Side-chain replacements in a minibinder modelled against YbeY

A tyrosine carried on a helix stands out in the site studied here, which also spans a sheet bearing hydrophobic and acidic side chains, and a cluster of histidines. The target is the endoribonuclease YbeY from Alphaproteobacteria, and the binder is a 66-residue helical miniprotein. All structures and effects below are computed, and none has been confirmed by experiment.

Target sequence: MSPKRIDLEYIDTELPAYEIDILIEDENWPCLDVLEPLAARVVKASILNIQVRPFAELSIAFFNDAKVQVLNRTYRAKDKPTNVLSFAIDNAGTTDNAGGFSPLLGDIVLAYETVFREAHEKQIKFEDHIAHLLVHGFLHLQGYDHEEASDADAMEALEVLILADLGIADPYAKDELL

Starting binder: MSFKFINMLSDEDYKNIYELFGETFEHLFVRYYNKFIKEGGSEEEAEARADEIVLKHIEEFKHPKN

Predicted structure:
Amino acid sequence: MSPKRIDLEYIDTELPAYEIDILIEDENWPCLDVLEPLAARVVKASILNIQVRPFAELSIAFFNDAKVQVLNRTYRAKDKPTNVLSFAIDNAGTTDNAGGFSPLLGDIVLAYETVFREAHEKQIKFEDHIAHLLVHGFLHLQGYDHEEASDADAMEALEVLILADLGIADPYAKDELL
Amino acid sequence: MSFKFINMLSDEDYKNIYELFGETFEHLFVRYYNKFIKEGGSEEEAEARADEIVLKHIEEFKHPKN
């Protein structure tokens, strides 16, 4: 089946709307009626907690391990799946040659089997794990990273704040009890 | 019809991304083309800007974050 494009309207009369394109390319994912409001809540909570552009568009692709493995092998030289990949457009805030501002932030891609297994292993709700990975991916689209330990601490702290607004427990808590 | 991003398909890496996202790239092109037409752009301007957006999209797959 062809992927569906969803025009999510996130409107406060004082805030511009973000548009989210959602692709579902594995039948095991929850249906659009579940994923659409989840993605909208994640993006809304994220933009309320960080400084963002007034207008933006992004895509979220709900893939499987096989599709993500192709991307991971091709672009990260790692021939294995991973839970989430983010592909940020490297022109945040810059004007294109035609004098127009490009609102496209980039893409977030999730791997079903890895995400499902991780939620089971961590004994957390599947949708809560999806939300966490979407927040993580969205922060990457906004230029956050975690290559250095101090950057990782800052990014994780922000993830915790955003997830708290969504009613989701701190995913980094209690790792030391194992 | 000027889908300049198709010229990148000679590169193996771009073939892989086109297999996964080709239908999406074509829809993205059409969406931005129509958006720029609605904003008062000429057909030539809308094509150029839509093509540039799709090309930037394809190029950004070279810099993934995990």

Each mutant is made from, and compared with, the incumbent, meaning the best design so far.

(1) R31P replaces a helix 3 arginine that forms salt bridges with target Asp21 and Glu57 and lies against the like-charged Arg5. The predicted effect is negative, and the starting design remains the incumbent. The mutant cannot be placed reliably on the target. Proline removes the salt bridges and, lacking an amide hydrogen, probably also disturbs the helix.

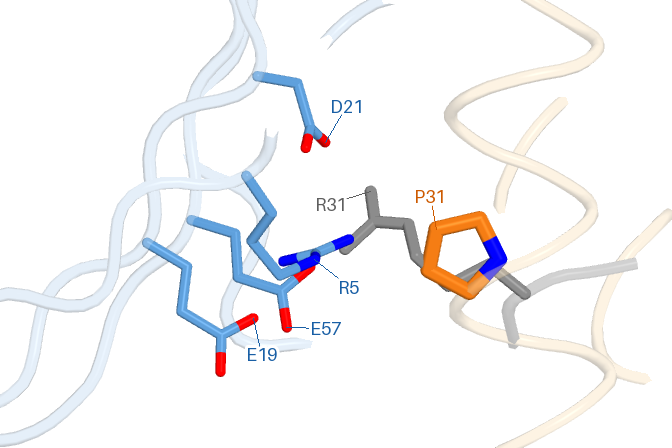
R31P, with the old side chain in gray, the new one in orange and target Arg5, Glu19, Asp21 and Glu57 in blue. These views use one predicted model apiece and draw its polar contacts as dashes; the text goes by what most predictions agree on, which may be fewer bonds.

(2) P64F alters the binder's C-terminal loop, where proline rests against target Tyr75, Arg76 and Phe87. The mutant underperforms in silico and is set aside. No dependable binding geometry emerges; the loop may need proline's constrained backbone to sit among these side chains.

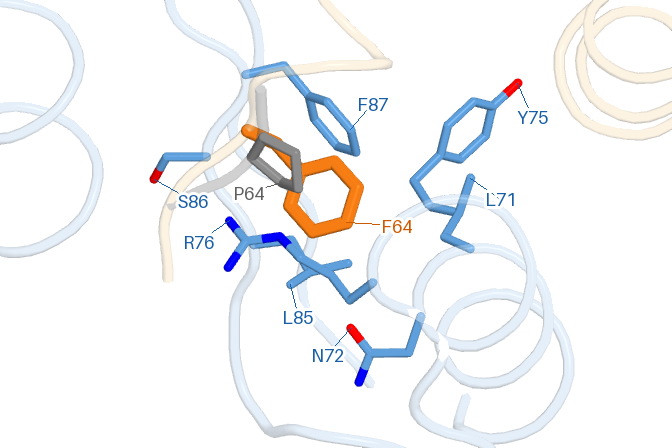
P64F among target Leu71, Tyr75, Arg76, Leu85 and Phe87.

(3) P64L puts leucine in place of the same proline, beside target Tyr75, Arg76 and Phe87. This replacement is expected to reduce affinity and is not kept. The placement is again uncertain. That aliphatic and aromatic side chains both fall short suggests that hydrophobicity cannot substitute for proline's shape.

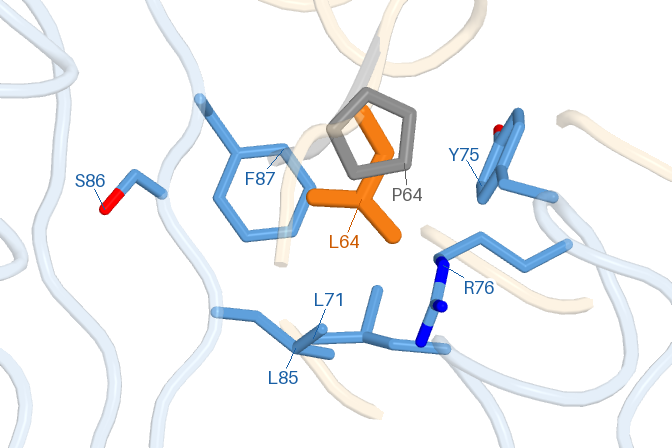
P64L among target Leu71, Tyr75, Arg76 and Phe87.

(4) R49A shortens a helix 4 arginine that has no consistent contact with the target. The predicted effect is neutral, so the incumbent stands. Alanine makes no stable contact either, which may explain the tolerance. Elsewhere, binder Tyr32 gains a hydrogen bond to the backbone of target Ser102, and binder Phe36 meets target Phe101.

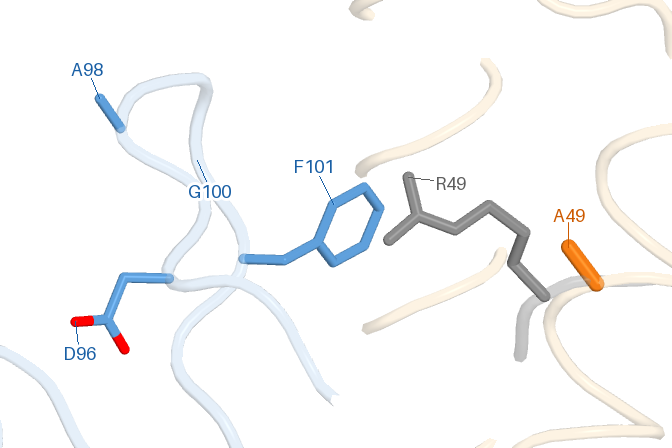
R49A with target Asp96, Ala98, Gly100 and Phe101.

(5) N16Q/H63R/P64N changes helix 2 and the terminal loop. Binder Asn16 touches target Val70 and hydrogen-bonds to Thr74, His63 grazes target Ser86, and Pro64 meets target Tyr75, Arg76 and Phe87. The mutant is a poorer predicted binder and is dropped. Its contacts cannot be assigned with confidence. Losing Pro64 could suffice, given mutants 2 and 3, but the other replacements may contribute.

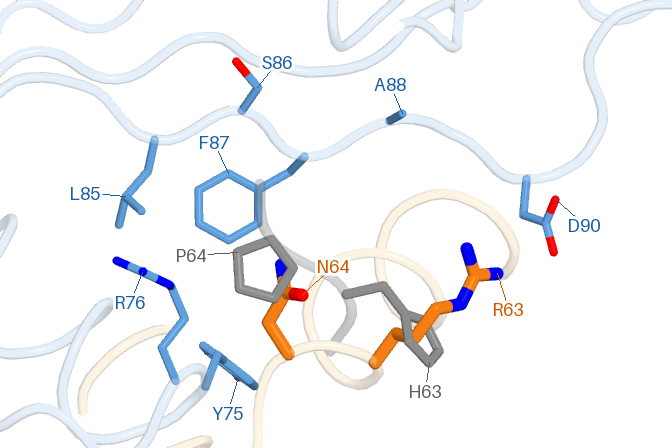
P64N and H63R, superimposed on the incumbent's pose, with target Tyr75, Arg76, Ser86 and Phe87.

(6) R49K/F61L/K62M lies wholly in helix 4. Binder Arg49 has no regular partner, Phe61 contacts target Tyr75, Phe87 and Asp107, and Lys62 leans on target Tyr75. The combination underperforms in silico, leaving the incumbent in place. No trustworthy complex results. Loss of the Phe61 ring from aromatic surroundings is a plausible cause, although it is not tested alone.

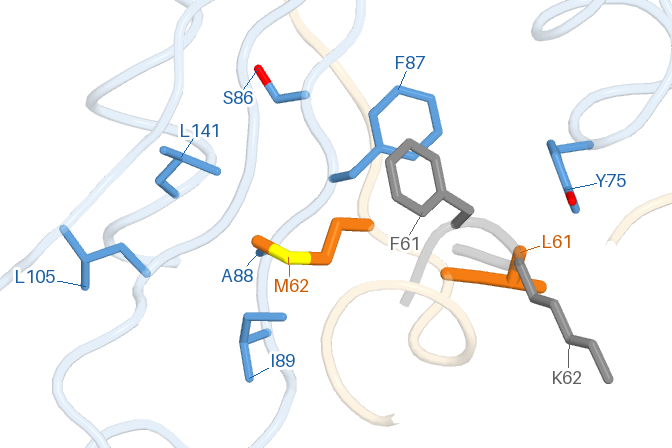
F61L and K62M, superimposed on the incumbent's pose, with target Tyr75, Phe87 and Ile89.

(7) R31Y/E60N/N66F removes the arginine paired with target Asp21 and Glu57, a helix 4 glutamate lying along target Ala88, Ile89 and Asp90, and the terminal asparagine, which hydrogen-bonds to target Thr82 and the Val84 backbone. Predicted affinity is about the same, and nothing is carried forward. Binder Tyr31 hydrogen-bonds to target Glu19, Asn60 bonds to the backbone of target Ala88, and Phe66 rests on target Arg76 and Thr82. Binder Asp13 loses target Thr74 and Tyr75, so gains and losses may cancel.

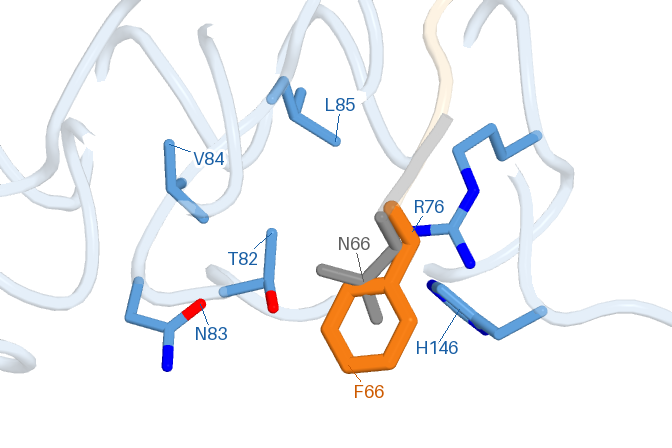
N66F beside target Arg76, Thr82, Val84 and His146.

(8) H57R replaces a helix 4 histidine that sits against target Ile89 and Leu104 and hydrogen-bonds to Asp107. The predicted effect is positive, and this mutant becomes the incumbent. Arginine keeps the hydrophobic contacts and forms a salt bridge with target Asp107, while binder Lys65 gains one with target Asp145. A full positive charge probably complements Asp107 better than a largely neutral histidine does.

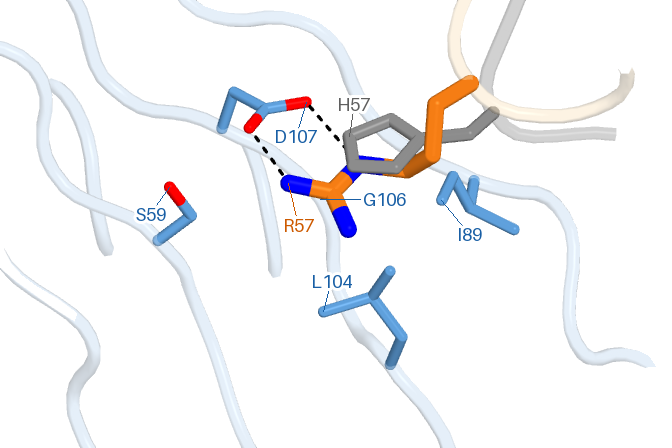
H57R with target Ser59, Ile89, Leu104 and Asp107.

(9) I17L exchanges a helix 2 isoleucine, in contact with target Tyr75, for its isomer. The mutant outperforms the incumbent in silico by a wide margin and succeeds it. Leucine touches the same tyrosine, while binder Tyr32 reaches target Phe101 and binder Glu60 reaches target Asp107. These contacts do not readily explain so large a gain; leucine's greater helix propensity may contribute.

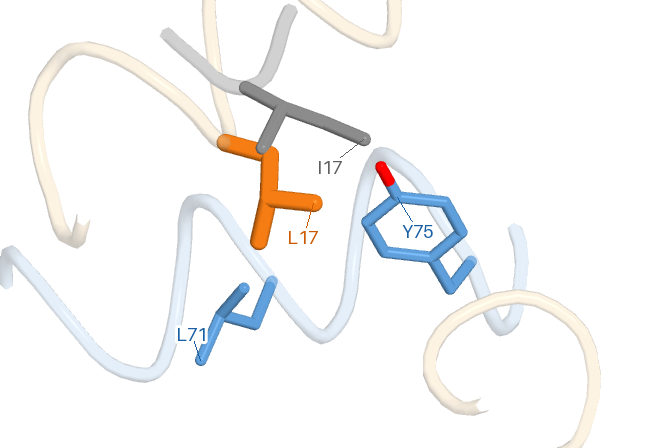
I17L next to target Leu71 and Tyr75.

(10) E60A trims a glutamate that now lies against target Phe87, Ile89, Gly106 and Asp107, bonding to the aspartate's backbone while close to its negative charge. The replacement is expected to enhance affinity and is adopted. Alanine retains contact with target Phe87 and Ile89. Relief of charge repulsion plausibly outweighs the lost hydrogen bonding; in mutant 7, a different background and accompanying replacements may have masked such a benefit.

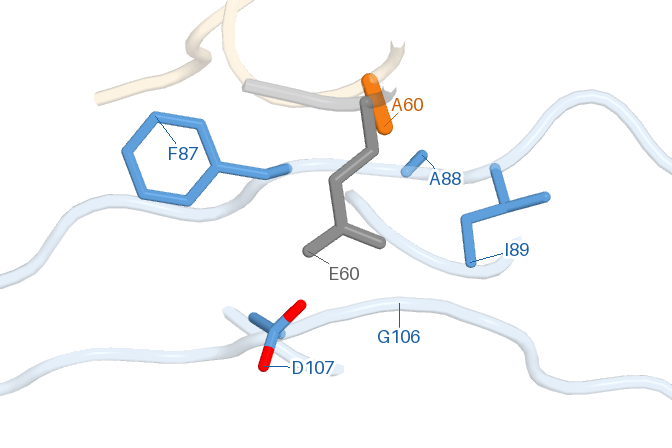
E60A with target Phe87, Ile89, Gly106 and Asp107.

(11) T24Y enlarges a helix 3 threonine that only brushes target Leu23. Predicted binding is essentially unchanged, so threonine stays. The tyrosine spreads over target Leu23, Ala61 and Phe63 and hydrogen-bonds to Asp107. Binder Asn16, however, loses its contact with target Val70 and its hydrogen bond to Thr74, which may offset the added packing.

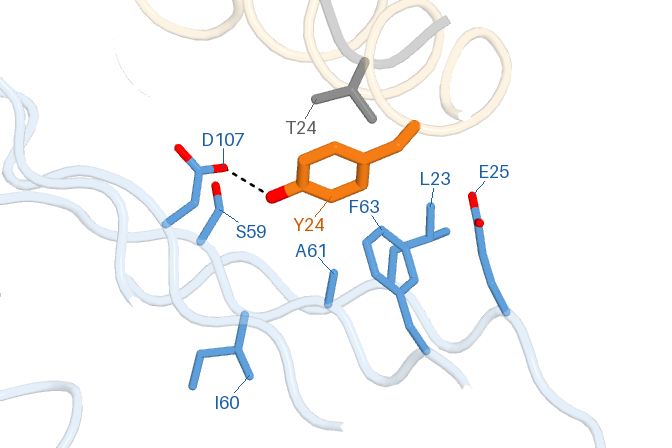
T24Y with target Leu23, Glu25, Ala61, Phe63 and Asp107.

(12) R57H restores histidine where arginine pairs with target Asp107, hydrogen-bonds to Ser59 and touches Ile89 and Leu104. The result is a poorer predicted binder, and Arg57 is retained. Histidine still hydrogen-bonds to target Asp107 but lacks the salt bridge and the bond to Ser59. Together with mutant 8, this points to a preference for a long, cationic side chain.

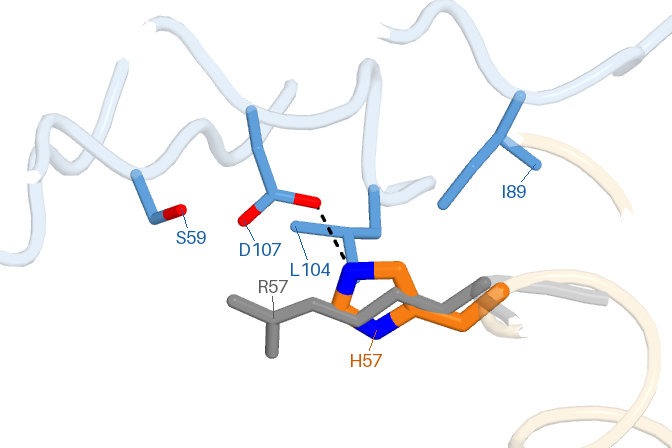
R57H with target Ser59, Ile89, Leu104 and Asp107.

(13) L17Y/F36G/P64M replaces the leucine on target Tyr75, a helix 3 phenylalanine on target Phe101, and the proline beside target Tyr75, Arg76 and Phe87. The predicted effect is strongly negative, and the incumbent holds. Binder Tyr17 finds no lasting contact and Gly36 scarcely reaches target Phe101, although Met64 adds target Leu71 and Leu85 to proline's partners. Lost packing, a glycine in a helix and a looser terminal loop could each contribute.

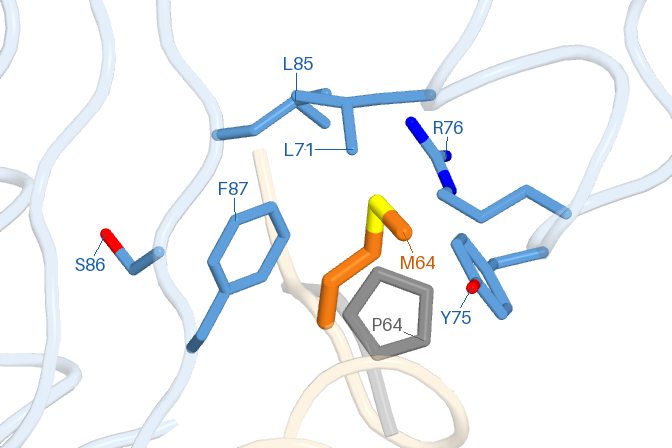
P64M among target Leu71, Tyr75, Arg76, Leu85 and Phe87.

(14) L20P/T24Y/Y32H changes a loop leucine lying on target Lys67, Val70 and Leu71, the threonine near target Leu23, and a helix 3 tyrosine that contacts target Phe101 and the Ser102 backbone. This mutant is a better predicted binder and becomes the incumbent. Binder Pro20 touches target Val70 and hydrogen-bonds through its backbone to Lys67, Tyr24 again covers the sheet and bonds to target Asp107, and His32 meets target Leu104. Because T24Y alone is neutral, the gain seems to require at least one of the other replacements, possibly acting with it.

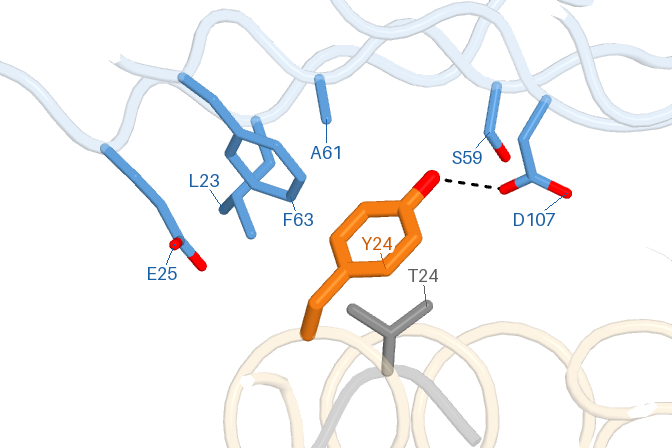
T24Y in the triple mutant, with target Leu23, Ala61, Phe63 and Asp107.

(15) F21I replaces a loop phenylalanine nestled against target Phe63, Lys67, Val70 and Leu71. The mutant performs on a par with the incumbent in silico and is not adopted. Isoleucine keeps these partners except Val70, while binder Pro20 loses its bond to target Lys67 and binder Phe61 gains target Val109. The patch appears to accept hydrophobic bulk without requiring a ring.

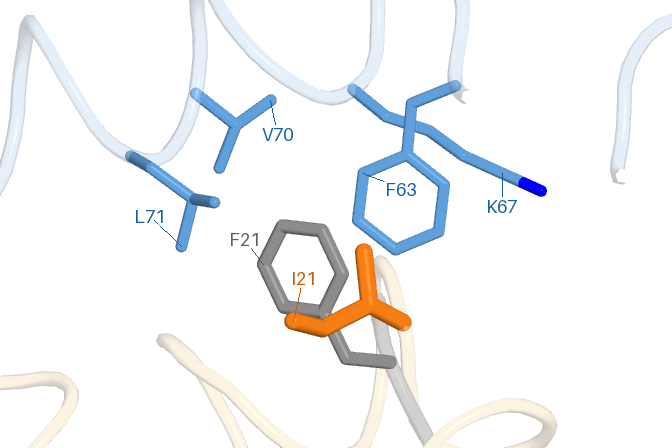
F21I against target Phe63, Lys67, Val70 and Leu71.

(16) H27N replaces a helix 3 histidine that touches target Asp21 and Leu23 and hydrogen-bonds to the aspartate. The change is expected to reduce affinity, and histidine is kept. Asparagine contacts only target Leu23, probably because it is too short to bond with Asp21. Binder Ile53 also parts from target Leu104.

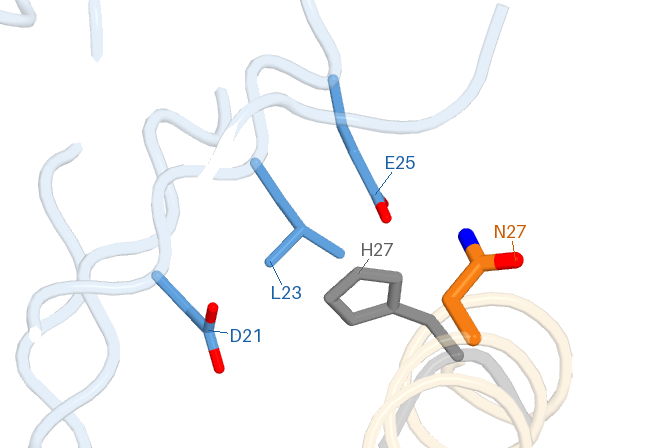
H27N beside target Asp21, Leu23 and Glu25.

The best design overall is mutant 14, which carries I17L/L20P/T24Y/Y32H/H57R/E60A relative to the start. It is a far better predicted binder than the starting design, and its interface is modelled with confidence.

Final binder: MSFKFINMLSDEDYKNLYEPFGEYFEHLFVRHYNKFIKEGGSEEEAEARADEIVLKRIEAFKHPKN

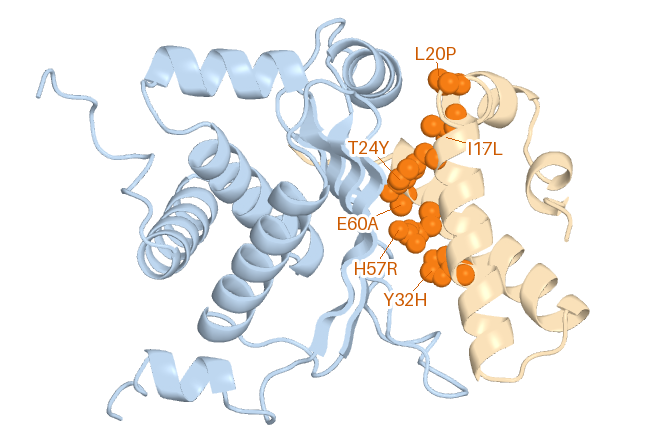
The final complex, with the target in pale blue, the binder in pale orange and side chains that differ from the start as orange spheres.

Around target Tyr75 and Phe87, the predictions favor closely fitting nonpolar side chains on the binder: leucine at 17, proline at 64 and, less certainly, phenylalanine at 61. Binder position 21 accepts phenylalanine or isoleucine against target Phe63 and Leu71. Binder Pro20, Tyr24 and His32 are favored as a set.

Along the target's acidic sheet, the predictions favor cations and hydrogen-bond donors: arginine at 57 for target Asp107, and histidine at 27 for target Asp21. Binder Arg31 and Lys35 add salt bridges to target Glu19 and Glu57, although tyrosine at 31 is tolerated in one combination. Position 60 does better small and uncharged. The models argue against an acid there, near target Asp107, against proline at 31 in helix 3, and against giving up binder Pro64, even for a side chain that touches more of the target.